Minibinder mutations against an FBD domain-containing protein

The target was an FBD domain-containing protein from Brassicaceae.

Target sequence: MSCLDDAYIDFDSRPDDKFLATLSSLSSLALYLKDEMVVGCSTIKFSRLMECIIYPEESDWIEPTLLLLGNSPKLKSLTIDYDCTPEPEDLPLSWNPPSSVPGCLSSELELFVWKFYGGREEEEQFLKYILANAKCLKTAVISLMRTTPDLEMMMEALKDIPRVSTESKLMFET

Starting binder: GRRKIVLVVLRGGKVAPDESIEGDTDAEVVAALEAALADAPRFSEPERDFLRKLLEKYRRRAAQ

All structures here were modelled, so every effect on binding is a prediction rather than a measurement.

Trial 1. Arginine went in place of the binder's Leu10, a loop residue that only grazed the target's Asp10 and Phe11. Predicted affinity was far lower than for the starting design. The variant could not be placed reliably on the target, and the leucine's sparse contacts did not explain so large a loss.

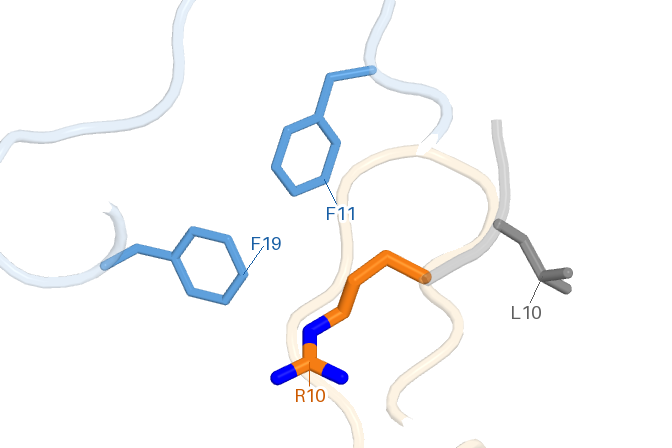
Arginine in place of Leu10, overlaid on the earlier pose near target Phe11 and Phe19, with old side chains gray, new ones orange and target residues blue. Throughout, dashed lines are the polar contacts of just the one model drawn; the discussion ignores those that don't recur across predictions.

Trial 2. The binder received alanine in place of Leu7 and methionine in place of Lys53. Leu7, in the first strand, had packed against the target's Leu4 and Phe19 and made backbone hydrogen bonds with its Asp6 and Tyr8. Lys53, in the second helix, had rested on target Ile53, near the like-charged target Lys115. Predicted affinity was essentially unchanged, and the starting design remained the running best. Both new residues made little contact, but binder Val6 and Val8 gained backbone bonds to target Asp6, so the strand may have compensated by shifting.

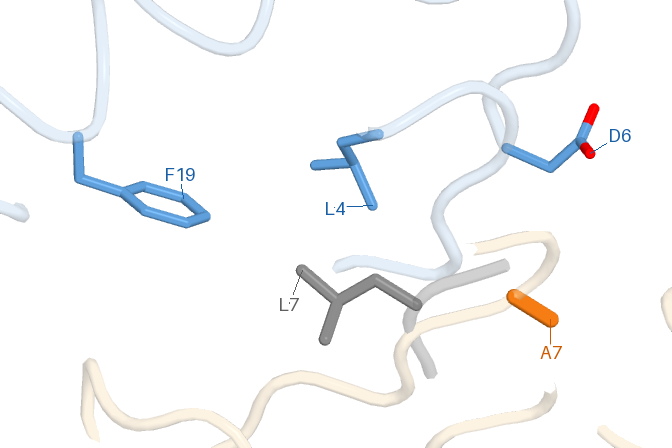
Alanine in place of Leu7, with target Leu4, Asp6 and Phe19.

Trial 3. Lysine went in place of the binder's Pro46, which lay against target Tyr8 from the second helix. The variant was predicted to bind more tightly and became the running best. Lys46 packed against the target's Tyr8, Tyr55, Asp83 and Cys84 and formed salt bridges with its Asp81 and Asp83. Lysine probably suited this site because its hydrocarbon stem could lie on the rings while its charge reached the acids. The binder's strand also appeared to slip along the target's: Leu7 lost its backbone pairing and its contact with target Leu4.

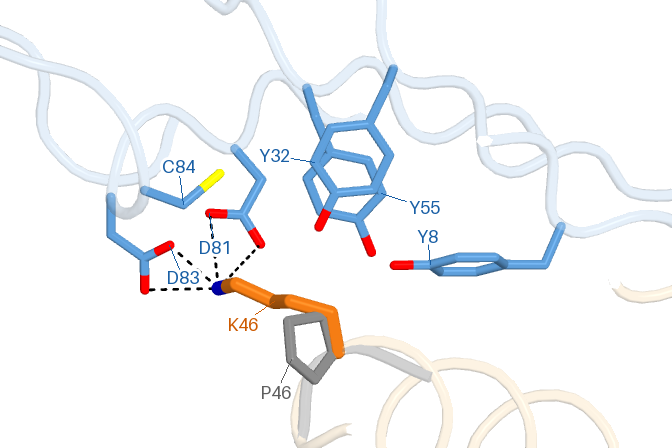
Lysine in place of Pro46, with target Tyr8, Tyr32, Tyr55, Asp81, Asp83 and Cys84.

Trial 4. Next came methionine in place of the binder's Leu7, which now only brushed target Asp6. This was a poorer predicted binder than the running best. Met7 did pack on target Tyr8, so the contacts offered no clear reason for the decline.

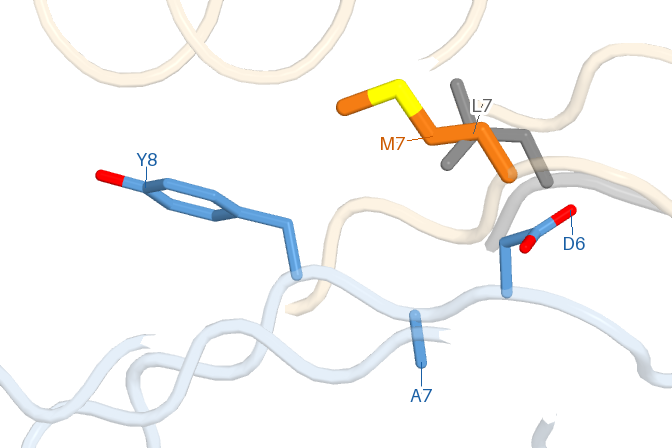
Methionine in place of Leu7, with target Asp6, Ala7 and Tyr8.

Trial 5. The binder took phenylalanine in place of Leu7, still just touching target Asp6, and proline in place of Phe50, whose ring covered the target's Ala7, Tyr8, Ser28 and Ala30. The pair was predicted to weaken binding greatly, and no dependable pose emerged. Proline would remove a broad packing surface and could distort the helix, though the two mutations' effects could not be separated.

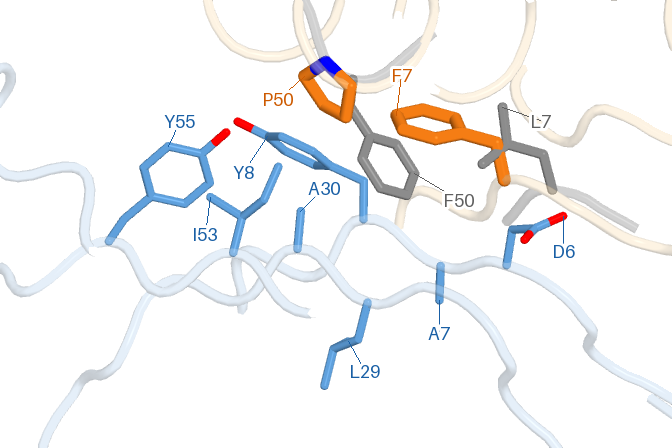
Proline in place of Phe50 and phenylalanine in place of Leu7, overlaid on the earlier pose near target Asp6, Ala7, Tyr8, Leu29, Ala30, Ile53 and Tyr55.

Trial 6. Arginine in place of the binder's Leu10 was tried again, now alongside Lys46. Here the leucine had made backbone bonds with target Tyr8 and Asp10 and packed against target Ile9, Phe11 and Phe19. Predicted affinity was higher, and the variant became the running best. Arg10 scarcely touched target Asp10, but binder Val9 took over the leucine's contacts and binder Leu7 returned to target Leu4. A charged residue would fit that hydrophobic patch poorly, so arginine may have pushed the strand back into its earlier alignment. The contrast with trial 1 suggested that any benefit depended on Lys46.

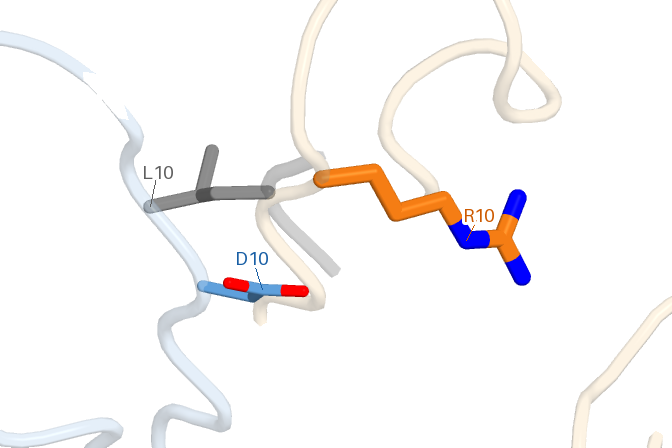
Arginine in place of Leu10 near target Asp10, with the old binder overlaid on the new pose.

Trial 7. Methionine in place of the binder's Leu7 was combined with glutamate in place of its Arg61. Leu7 was again paired with the target's strand and packed on its Leu4 and Phe19, while Arg61, in the second helix, had no lasting target contact. The variant was predicted to bind more weakly. Met7 only skimmed target Tyr8, and Glu61 stayed clear of the target. Methionine was the likelier cause, given trial 4, although the charge reversal could have contributed.

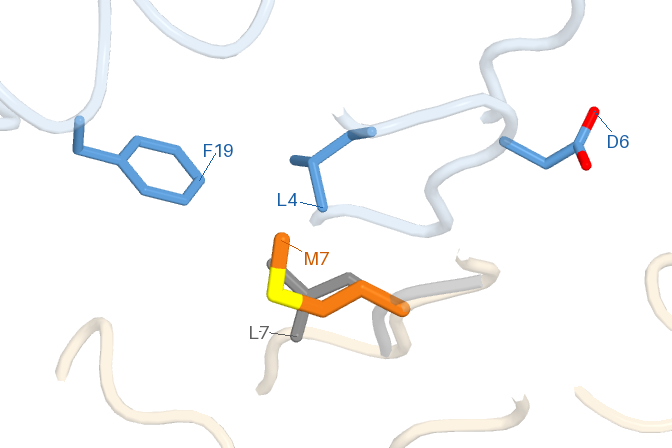
Methionine in place of Leu7, with target Leu4, Asp6 and Phe19.

Trial 8. Leucine went in place of the binder's Val9, which paired with the backbone of target Tyr8 and Asp10 and packed against target Ile9, Phe11 and Phe19. Predicted affinity was lower. Leu9 kept all those contacts, though binder Ile5 lost a hydrogen bond to target Asp5. Valine's branch near the backbone favors strands, which may have mattered more than extra bulk.

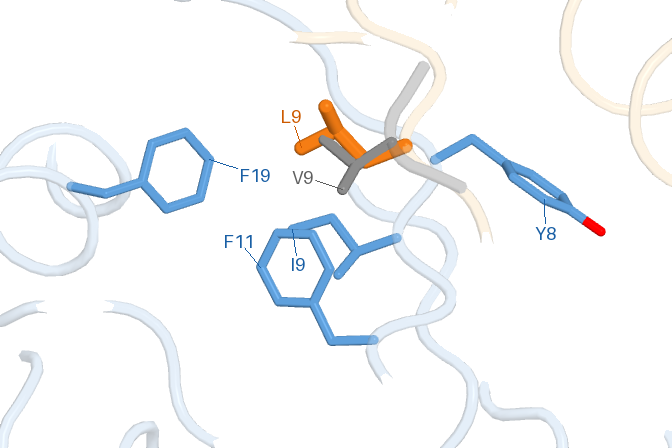
Leucine in place of Val9, with target Tyr8, Ile9, Phe11 and Phe19.

Trial 9. Phenylalanine was put in place of the binder's Lys4, a strand residue lying against target Asp5. The result was a poorer predicted binder. Phe4 packed on the target's Ser2 and Leu4 and paired with the backbone of its Cys3 and Asp5. However, binder Ile5 lost a hydrogen bond to target Asp5, and binder Val9 lost its packing on target Ile9. The gains at one end of the strand may have cost fit further along.

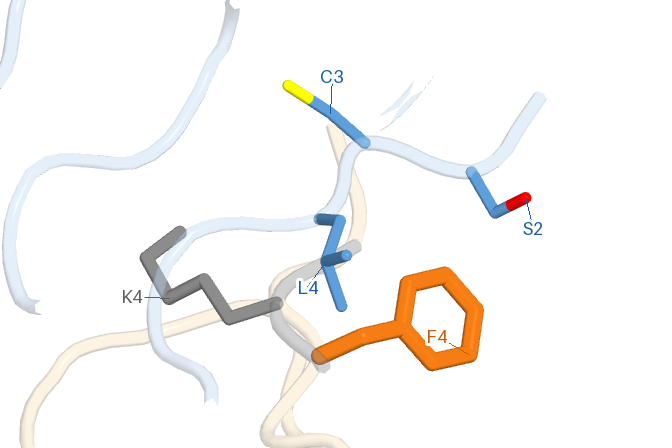
Phenylalanine in place of Lys4 near target Ser2, Cys3 and Leu4, with the old binder overlaid on the new pose.

Trial 10. Glycine went in place of the binder's Leu54, which packed on target Asp6 from the second helix. This was predicted to weaken binding sharply. Gly54 hardly reached that aspartate, and binder Lys53 came away from target Ile53. Glycine probably both left a gap and loosened the helix.

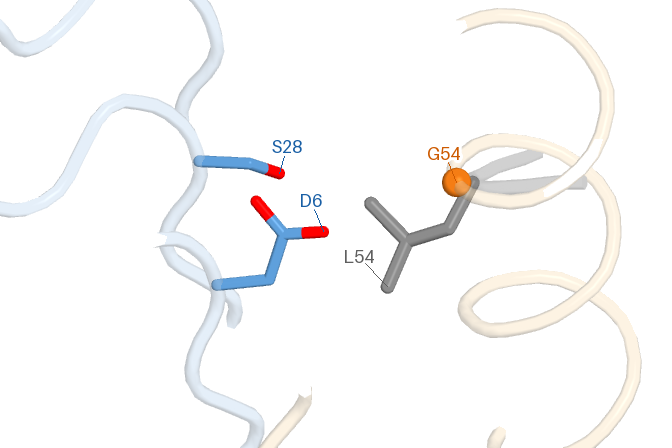
Glycine in place of Leu54, with target Asp6 and Ser28.

Trial 11. Two earlier binder mutations were combined: phenylalanine in place of Lys4, which touched target Asp5, and leucine in place of Val9, which sat on target Ile9, Phe11 and Phe19. Predicted affinity was much lower, and the model found no convincing pose. Each had been unfavorable alone, and disturbing both ends of the strand may have undone its pairing.

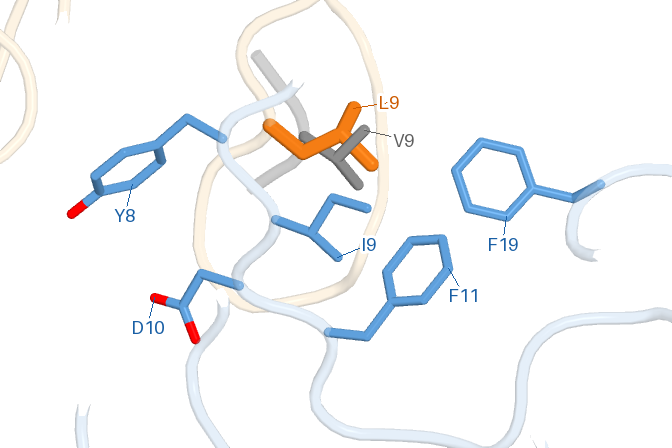
Leucine in place of Val9, overlaid on the earlier pose near target Tyr8, Ile9, Asp10, Phe11 and Phe19.

Trial 12. The binder's strand received isoleucine in place of both Val6 and Val8, which packed on target Asp6 and Tyr8, respectively. Together they were predicted to strengthen binding, and both were carried into the running best. The isoleucines kept the same partners, and binder Lys46 gained packing on target Cys84. Isoleucine retains valine's strand-favoring branch and adds a carbon, which plausibly filled the interface better, but neither mutation was tested alone.

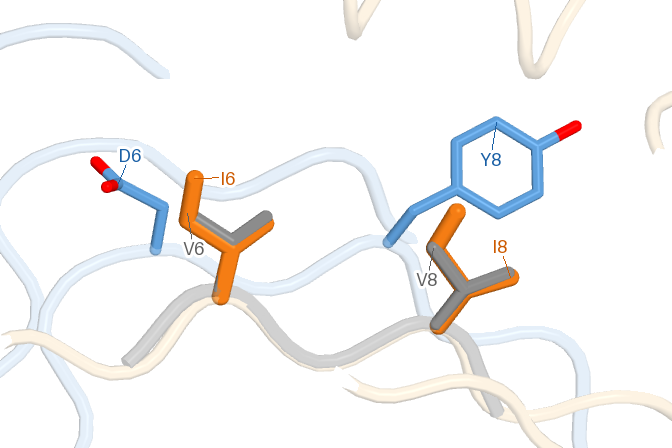
Isoleucine in place of Val6 and Val8, with target Asp6 and Tyr8.

Trial 13. Asparagine went in place of the binder's Arg10, which made only glancing contact with target Asp10. The variant was a far poorer predicted binder. Asn10 gained a backbone bond to that aspartate, but binder Lys4 switched from packing on target Asp5 to hydrogen bonding with it, and binder Arg2 lost its salt bridge there. Such distant changes suggested that position 10 again influenced how the whole strand lay.

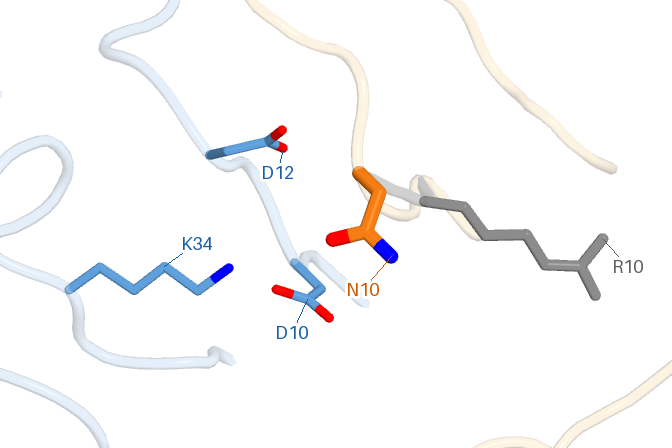
Asparagine in place of Arg10 near target Asp10, Asp12 and Lys34, with the old binder overlaid on the new pose.

Trial 14. The binder took tyrosine in place of Ile5 and valine in place of Ile8. Ile5 had packed on target Leu4 and paired with the backbone of target Asp5 and Asp6, while Ile8 lay on target Tyr8. Predicted affinity was lower. Both positions kept their contacts, and Tyr5 also reached target Ser2, so the contacts did not show why, or which mutation was responsible.

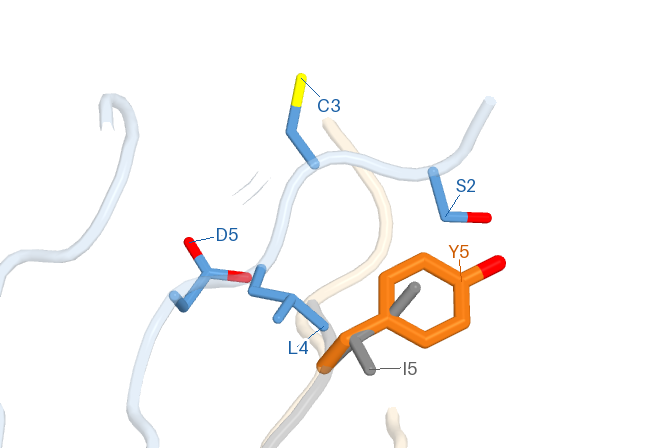
Tyrosine in place of Ile5, with target Ser2, Cys3, Leu4 and Asp5.

Trial 15. Lysine went in place of the binder's Arg11. This loop residue made a backbone bond with target Asp10, packed on target Asp10 and Asp12, and formed salt bridges with target Asp10 and Glu57, close to the positive target Lys34. The variant was predicted to bind about as tightly, and the running best stood. Lys11 kept the backbone bond and packing but lost the salt bridges and moved clear of Lys34. Either those bridges added little, or relief from repulsion offset their loss.

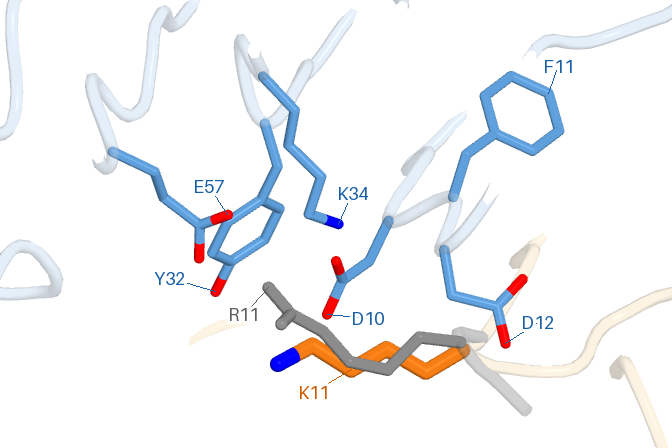
Lysine in place of Arg11, with target Asp10, Phe11, Asp12, Tyr32, Lys34 and Glu57.

Trial 16. Arginine was tried in place of the binder's Lys46, which bridged target Asp81 and Asp83 and packed on target Tyr8, Tyr55, Asp83 and Cys84. Predicted affinity hardly moved, and lysine was retained. Arg46 kept both tyrosines and the Asp81 salt bridge, trading the Asp83 and Cys84 contacts for a hydrogen bond to target Tyr32. Either long, positive side chain seemed to serve.

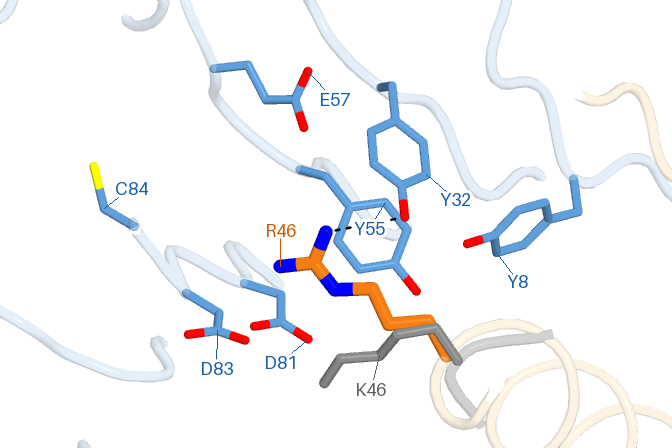
Arginine in place of Lys46, with target Tyr8, Tyr32, Tyr55, Glu57, Asp81, Asp83 and Cys84.

Trial 17. The binder received arginine in place of Lys4, which lay on target Asp5, and phenylalanine in place of Glu47, which packed on target Tyr8 from the second helix. The variant was predicted to bind much more weakly and had no trustworthy pose. Phenylalanine may have crowded the tyrosine, but position 4 had also been sensitive, so the cause remained open.

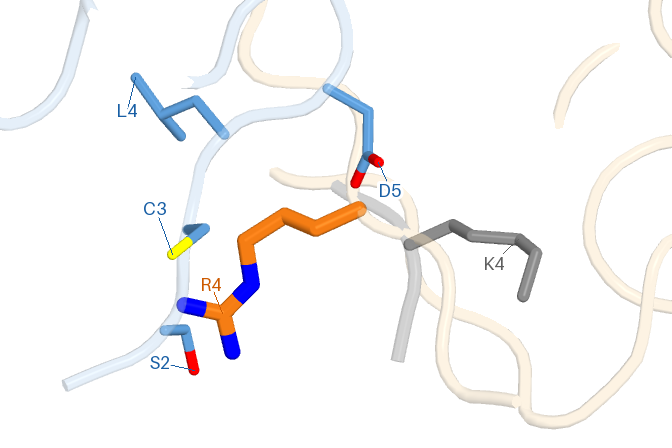
Arginine in place of Lys4, overlaid on the earlier pose near target Ser2, Cys3, Leu4 and Asp5.

The best design overall came from trial 12 and carried Ile6, Ile8, Arg10 and Lys46. Its predicted affinity was far higher than the starting design's, and its interface was modelled with confidence.

Final binder: GRRKIILIVRRGGKVAPDESIEGDTDAEVVAALEAALADAPRFSEKERDFLRKLLEKYRRRAAQ

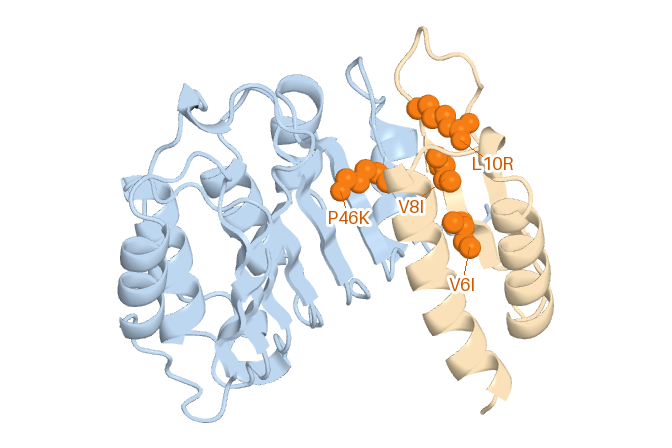
The final complex, with the target pale blue, the binder pale orange and side chains that differ from the start as orange spheres.

The predictions favored a binder strand paired with the target's backbone from Asp5 to Asp10, carrying branched hydrophobic side chains. Binder Ile5 and Leu7 met target Leu4, Leu7 also reached target Phe19, and Val9 sat on target Ile9 and Phe11. Isoleucines at binder positions 6 and 8, favored as a pair, covered target Asp6 and Tyr8. Arginine was preferred at position 10 only once Lys46 was present, while position 11 accepted either arginine or lysine.

On the binder's second helix, the predictions favored a long, positive side chain at 46, reaching past the target's Tyr8 and Tyr55 to its Asp81. The favored designs also kept the aromatic Phe50 over target Ala7, Tyr8, Ser28 and Ala30, and surrounded target Asp6 with Leu54, Lys57 and Tyr58, though the last two were never varied. The predictions argued against phenylalanine at binder position 4, methionine at 7, leucine at 9, asparagine at 10 and glycine at 54, and less certainly against proline at 50. They favored keeping the strand aligned and the helix packed over simply adding contacts.